# Point mutations in a minibinder against a DUF177 domain-containing protein

The starting design was a three-helix minibinder of 82 residues, modelled against a DUF177 domain-containing protein.

Target sequence: MNPEFSHRLPLAQVPAQGRDLRLEAGPAEREALARRFGLLALHALSADLRLLPDAEGAVQVTGRMTAELDQECGITLVPVRQSVAEPVAWRLVPEGMEPSDGEDDPDDIESEQGAADLGEALAQQLSLAIDPYPRAPGAELPEQAGGQEPHGPFASLLKLKRP

Starting design: GGEYRRRLIEALRVVRHYIRYLIEIIRRFIPREERLLYDFIRMLLKRLGRIFRERFPEFYEALKRIIRAIQRIIRELRRALQ

Backbone model:
Amino acid sequence: MNPEFSHRLPLAQVPAQGRDLRLEAGPAEREALARRFGLLALHALSADLRLLPDAEGAVQVTGRMTAELDQECGITLVPVRQSVAEPVAWRLVPEGMEPSDGEDDPDDIESEQGAADLGEALAQQLSLAIDPYPRAPGAELPEQAGGQEPHGPFASLLKLKRP
Amino acid sequence: GGEYRRRLIEALRVVRHYIRYLIEIIRRFIPREERLLYDFIRMLLKRLGRIFRERFPEFYEALKRIIRAIQRIIRELRRALQ
């Protein structure tokens, strides 16, 4: 019961007009998350969030996540820096509320005892944003010698950078 | 042809990548934090759907049927456990 990065937010604390909230992982939290995700380092993880209650009793969360991390290059074993920037679109839901399953709907974050853990939600989103096949600039797979572009199953994901 | 097979392999490797994260999250949160596991599964399924819609449209409808089935199973399991 020692989460790496936790920020529990009681839904009732969000005023009707909304609230701004900045989340930022400190050094110990970043070190623990790096171990969790198998990173060489997590240099920064933060989110700038706007929280707004809706008519159904949920809280809509919009904003932007940013992170800086090092992974081991799968080819050369040297560190590869990745910058992550993604929009945040969550819905903090009271216990018992049905989730929204549409792929463009906000991600539902369930509450426990009236509070949602925004730190864990951010960690989960970061894990899904991490590049699965990091490469040092100029690195090549052995079968790709000759300067041809990579044609791996994850080549397209390596090019799906967030704005 | 060969293009179809190459695209299928690429798509399946994306799925394999996310399955590895799912296995790790299952090990992490069971038996104590099932709520967080369900949050992650829903987030993962929505992201995977968007990736296939954008990058692998030829496989998207098949994947969407699987995602919908998993989503229904998760809803029923959560209702049974509440």

Binder helix 2 lay across the target helix bearing E120, Q124 and L128, and reached the strand at D107–E110. Helix 1 met the same target helix and the nearby P132, while helices 2 and 3 both contacted an acidic target loop spanning E98–D104. All structures and binding effects described here were computed, and only experiments could confirm them. Each variant was built on and compared with the incumbent, the best design up to that point.

## 1. I30→R

Binder I30, in the loop after helix 1, had no persistent contact with the target. Its mutation to arginine was predicted to be beneficial, and the variant became the incumbent. R30 rested against target M1, so the longer side chain may have extended the interface to an N terminus that isoleucine could not reach.

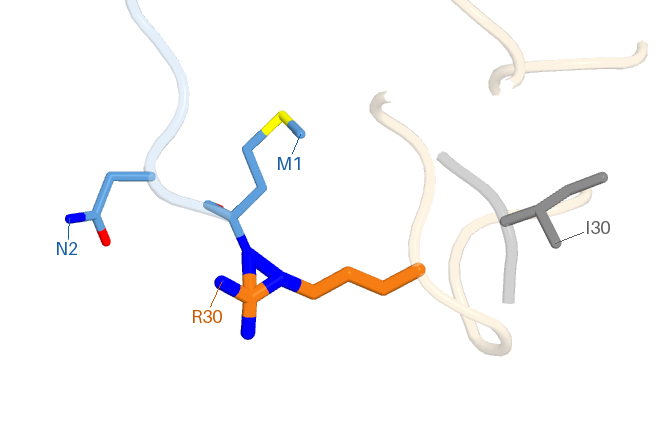
I30→R near target M1 and N2, with the old binder laid onto the new pose (old side chain gray, new side chain orange, target residues blue). The close-ups each come from a single predicted structure, whose polar contacts are dashed; only those that persist from model to model count as bonds in the text.

## 2. Y60→F

In helix 3, binder Y60 touched and hydrogen-bonded to target E103. Removing its hydroxyl was predicted to be neutral, and tyrosine was retained. F60 still lay against E103, which suggested that the hydrogen bond contributed little.

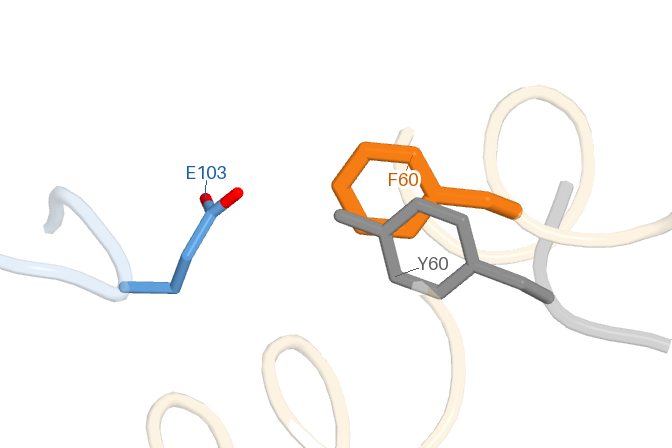
Y60→F beside target E103.

## 3. R28→H

Binder R28, in helix 1, formed a salt bridge with target E4 while lying against the like-charged target R36. Histidine was expected to leave affinity about the same and was not adopted. H28 hydrogen-bonded to E4 and still touched R36. Giving up the salt bridge may have been offset by reduced repulsion.

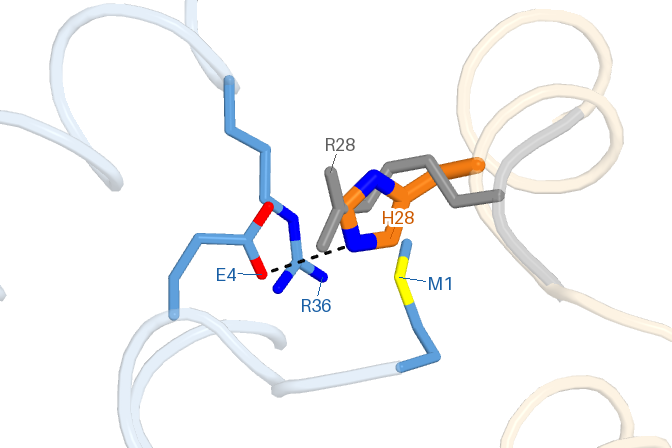
R28→H with target M1, E4 and R36.

## 4. E33→L

Leucine replaced binder E33, a loop residue without a steady partner on the target. The variant was a poorer predicted binder and was set aside. L33 found no partner either, but the pose shifted and binder R30 lost target M1. Local contacts did not explain the result; an indirect effect on the loop was possible.

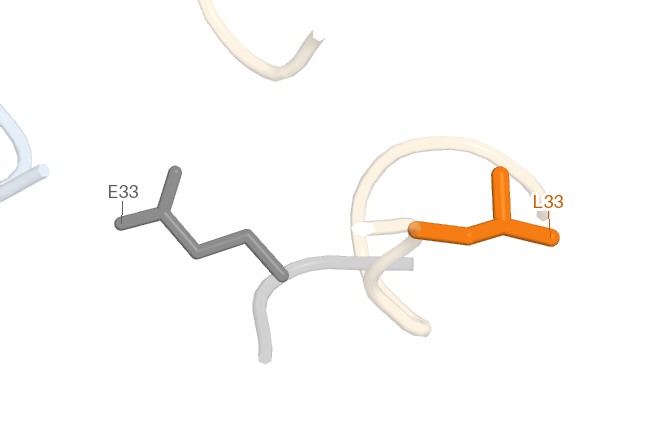
E33→L, with the old binder laid onto the new pose and no target residue near enough to draw.

## 5. Y60→E

This mutation put a carboxylate in place of the binder tyrosine that touched and hydrogen-bonded to target E103. It was predicted to be harmless, though without advantage, and the incumbent stood. The pose shifted, and E60 sat close to the like charge of E103. Together with the phenylalanine variant, this implied that neither the hydroxyl nor the ring was essential.

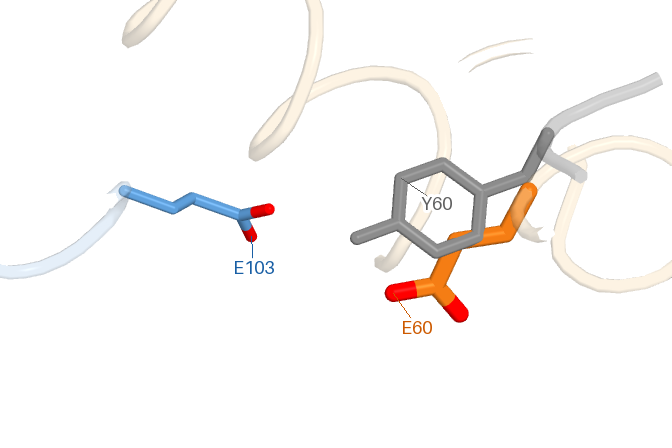
Y60→E beside target E103.

## 6. E24→W

Binder E24, in helix 1, only grazed target R36. The predicted effect of tryptophan was negligible, so glutamate stayed. W24 packed against R36, while binder R28 ceased to do so. Aromatic rings pair well with arginine, but here one contact apparently just displaced another.

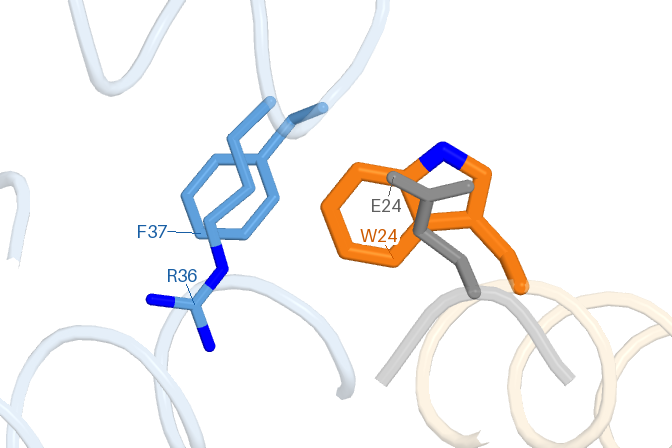
E24→W near target R36 and F37.

## 7. Y18→E

From helix 1, binder Y18 leaned on target L128 and hydrogen-bonded to its backbone. Glutamate was predicted to be deleterious and was not carried forward. E18 made no lasting target contact, and the pose shifted: binder R30 left target M1, and binder R78 lost its links to target M97 and E98. The likely cause was that a carboxylate could neither cover the leucine nor donate a hydrogen bond as tyrosine could.

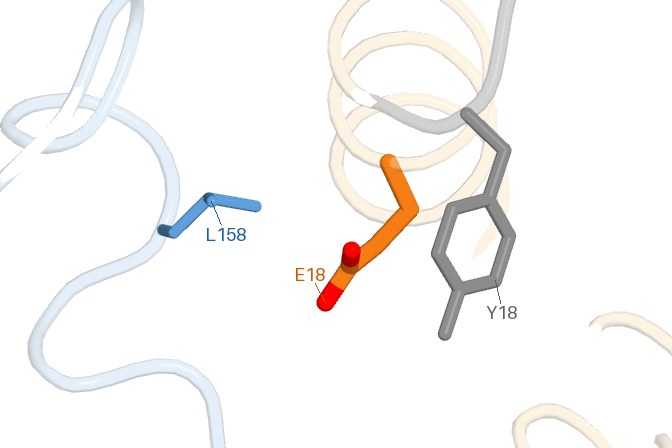
Y18→E with target L158, the old binder laid onto the new pose.

## 8. I25→Y

Binder I25, also in helix 1, sat against target Q124. Tyrosine was expected to enhance affinity, and it joined R30 in the incumbent. Y25 hydrogen-bonded to target E120 and Q124. In the shifted pose, binder Y21 gained contact with target L128 and a hydrogen bond to the I130 backbone, and binder R42 settled against target E110. A hydroxyl-tipped ring plausibly suited this polar patch better than isoleucine, although the changes elsewhere may also have contributed.

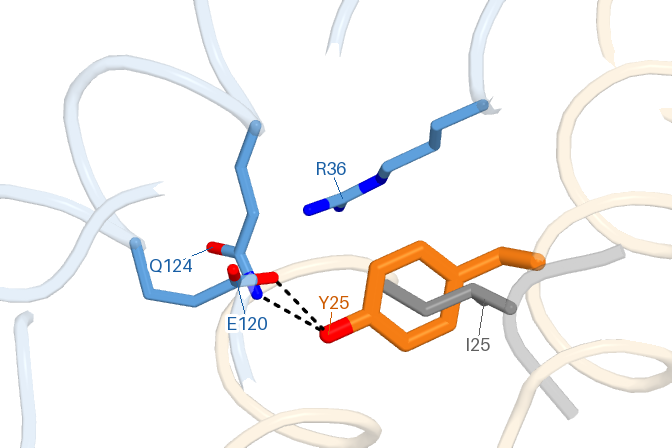
I25→Y among target R36, E120 and Q124.

## 9. R47→M

In helix 2, binder R47 formed a salt bridge with target E86 and lay against target L128 and L157. The predicted effect of methionine was negative, and arginine was kept. M47 retained only the L128 contact. The pose also shifted, separating binder R30 from target M1 and loosening the contacts of binder R78 with target M97 and E110. A long hydrophobic chain seemed insufficient without the charged tip that reached E86.

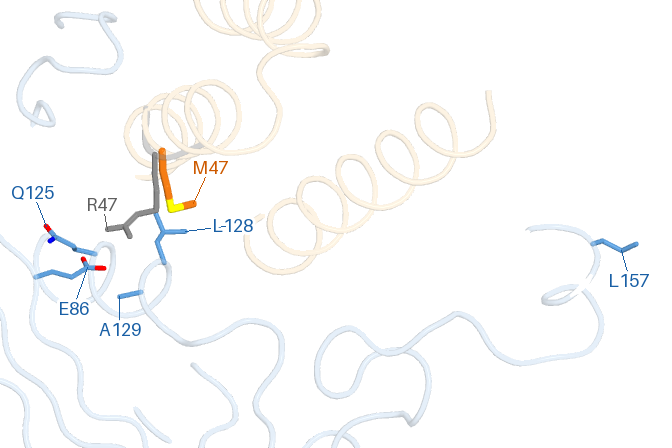
R47→M with target E86, Q125, L128, A129 and L157.

## 10. D39→Y

Binder D39, in helix 2, touched target I109 and E110 and hydrogen-bonded to the E110 backbone, despite the neighbouring negative charge. Tyrosine was predicted to be severely harmful, and the variant was discarded. Y39 lay against target D108 and E110 without that hydrogen bond. Binder L36 lost target E120 and Q124, and new contacts from binder Y38 and R42 to the target's acidic loop did not compensate. The site probably favored a small hydrogen-bond acceptor, with the bulky ring disturbing the seating of helix 2.

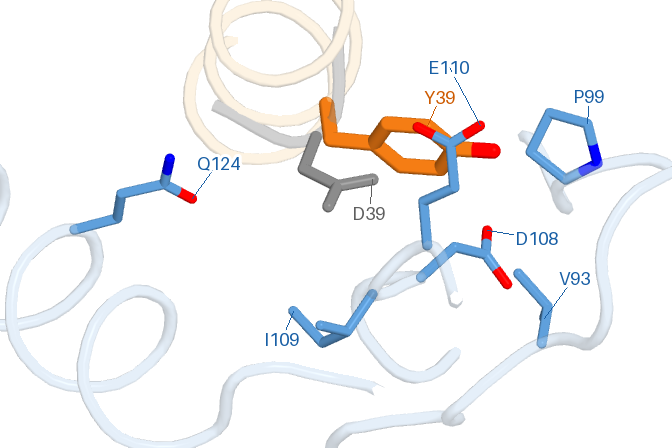
D39→Y with target V93, P99, D108, I109, E110 and Q124.

## 11. Y21→K

In the incumbent, Y21 of helix 1 contacted target L128, P132 and F154 and hydrogen-bonded to the I130 backbone. The lysine variant was a better predicted binder and became the incumbent. K21 lay against target S127 and hydrogen-bonded to its backbone, while binder R42 stopped packing against target E110. These sparser contacts did not readily explain the gain. Lysine's amine may have suited a backbone carbonyl near the end of the target helix, or the target's overall negative charge.

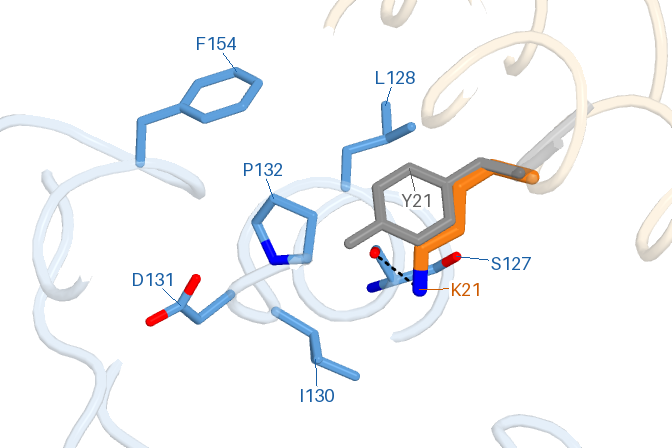
Y21→K with target S127, L128, I130, D131, P132 and F154.

## 12. L36→H

Early in helix 2, binder L36 touched target E120 and used its own backbone to hydrogen-bond to target Q124. Histidine was predicted to be neutral, leaving the incumbent unchanged. H36 preserved both interactions, which probably explained the tolerance. Added packing of binder Y25 against target Q124, and of binder R42 against target E110, brought no evident advantage.

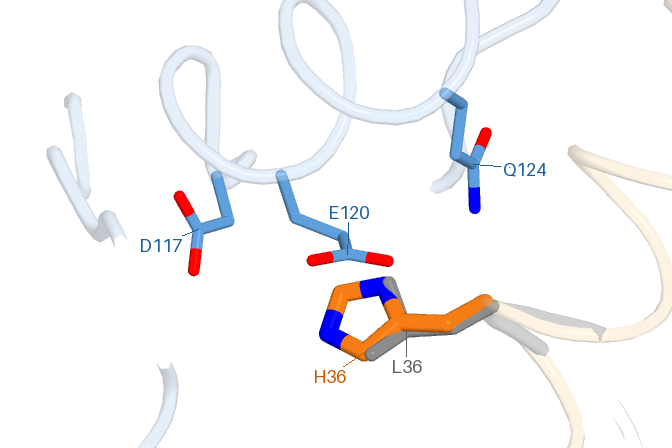
L36→H near target D117, E120 and Q124.

## 13. L44→E

Binder L44, midway along helix 2, made a hydrophobic contact with target L128. Glutamate was expected to reduce affinity sharply and was rejected. The variant could not be placed reliably on the target, so no new contacts could be assigned. Burying a charge beside L128 would probably be costly and could also disturb the binder's own packing.

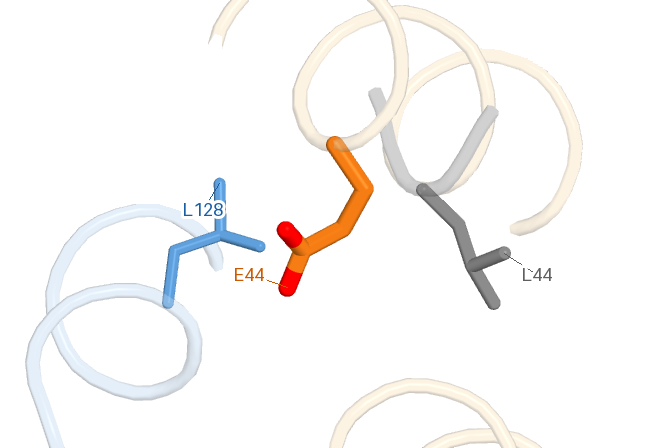
L44→E with target L128.

## 14. L36→K

Lysine replaced binder L36, which touched target E120 and made a backbone hydrogen bond to target Q124. The variant was an equivalent predicted binder, and leucine remained. K36 kept those interactions and added packing and a salt bridge with target D117, while binder Y25 packed against Q124. Exposed salt bridges often barely repay their desolvation, and the backbone hydrogen bond had survived with leucine, histidine and lysine alike, which may explain the indifference.

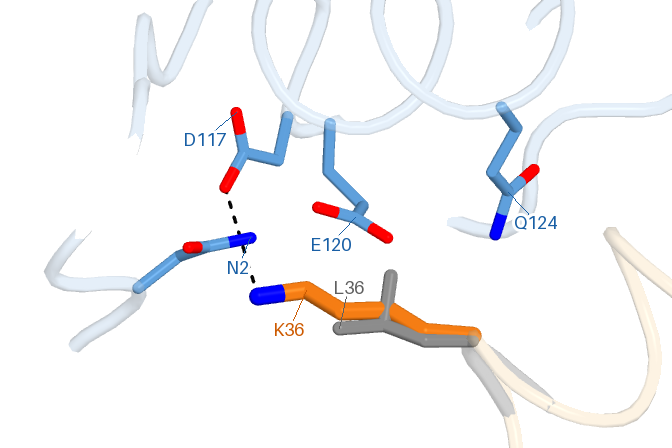
L36→K near target N2, D117, E120 and Q124.

## 15. R78→N

From helix 3, binder R78 formed salt bridges with target E98 and E110, hydrogen-bonded to the M97 backbone, and lay against P99 and E110. Asparagine was predicted to be harmless but offered no gain and was not kept. N78 made only a hydrogen bond to E110. The arginine's network therefore seemed to contribute less than its extent suggested.

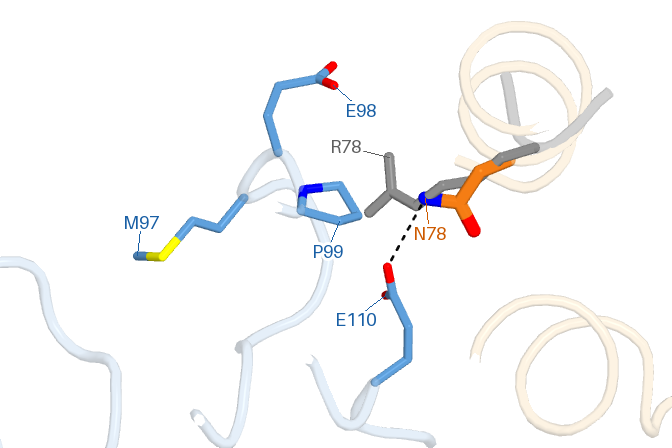
R78→N with target M97, E98, P99 and E110.

## 16. R78→W

The same binder arginine, bridging target E98 and E110, was next mutated to tryptophan. The predicted effect was neutral, and the incumbent stood. W78 spread over target G96–P99 and both touched and hydrogen-bonded to E110. Binder R75 gained a salt bridge with target E98 and binder Y25 packed against target Q124, whereas binder D39 lost its packing against E110. Tolerance of such different side chains suggested a permissive position.

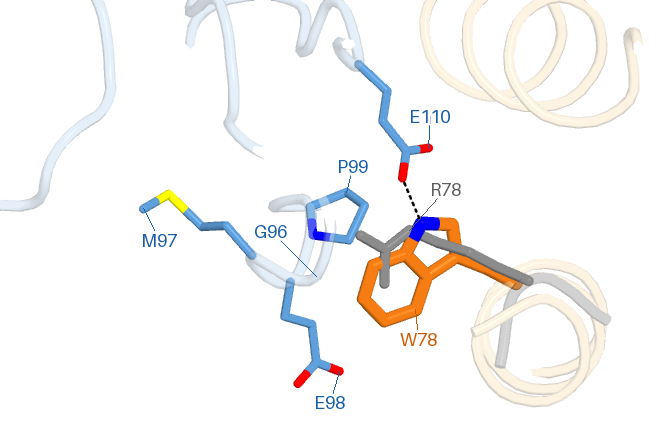
R78→W with target G96, M97, E98, P99 and E110.

## 17. R6→Y

Binder R6, near the start of helix 1, had no stable contact with the target. Tyrosine was expected neither to enhance nor to reduce affinity and was not adopted. Y6 was likewise unengaged, as befitted a position outside the interface. Contacts gained elsewhere, from binder Y25 to target Q124 and binder R50 to target E103, made no apparent difference.

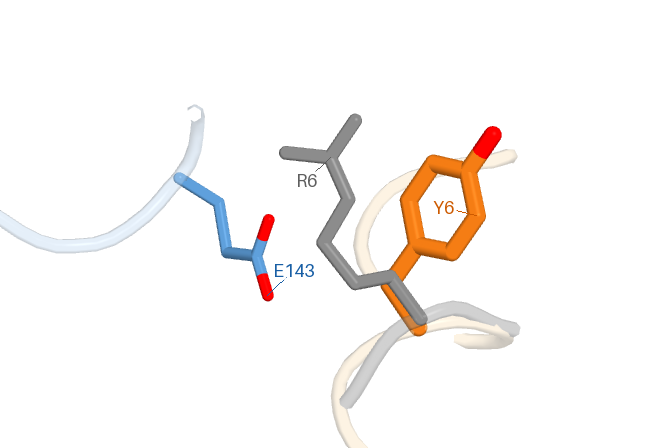
R6→Y with target E143.

## The best design and what the predictions favored

The best design carried Y21→K/I25→Y/I30→R. It was a far better predicted binder than the start, and its interface was modelled with confidence.

Final design: GGEYRRRLIEALRVVRHYIRKLIEYIRRFRPREERLLYDFIRMLLKRLGRIFRERFPEFYEALKRIIRAIQRIIRELRRALQ

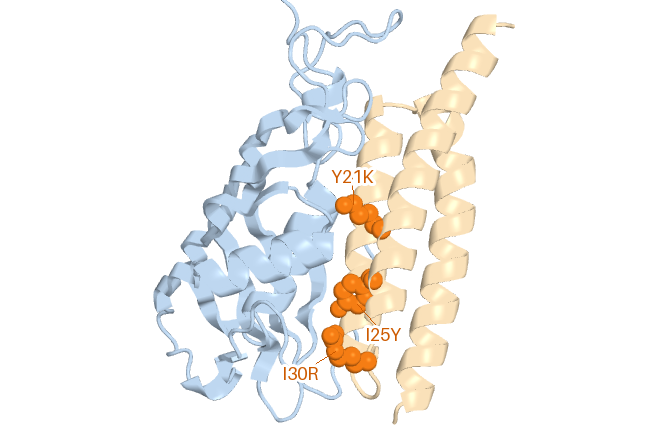
The final complex, with the target pale blue, the binder pale orange and the side chains from Y21→K/I25→Y/I30→R as orange spheres.

Among the positions tested, binder 39 and 44 in helix 2 appeared most important. The predictions favored a small acceptor such as D39 against the target E110 backbone, and a hydrophobic residue such as L44 against target L128. Around that leucine they also favored an aromatic hydrogen-bond donor at binder 18, and an arginine at 47 able to reach target E86. Binder F40 and M43 shared this patch but were not varied.

In helix 1 and the following loop, the preferred residues were lysine at 21 for the target S127 backbone, tyrosine at 25 for target E120 and Q124, and arginine at 30 for target M1. Binder positions 6, 24, 28, 36, 60 and 78 tolerated the mutations tried without predicted benefit, even when contacts were added. The predictions argued most strongly against a bulky ring at 39 or a carboxylate at 44, and also against glutamate at 18, methionine at 47 and leucine in place of the loop's E33.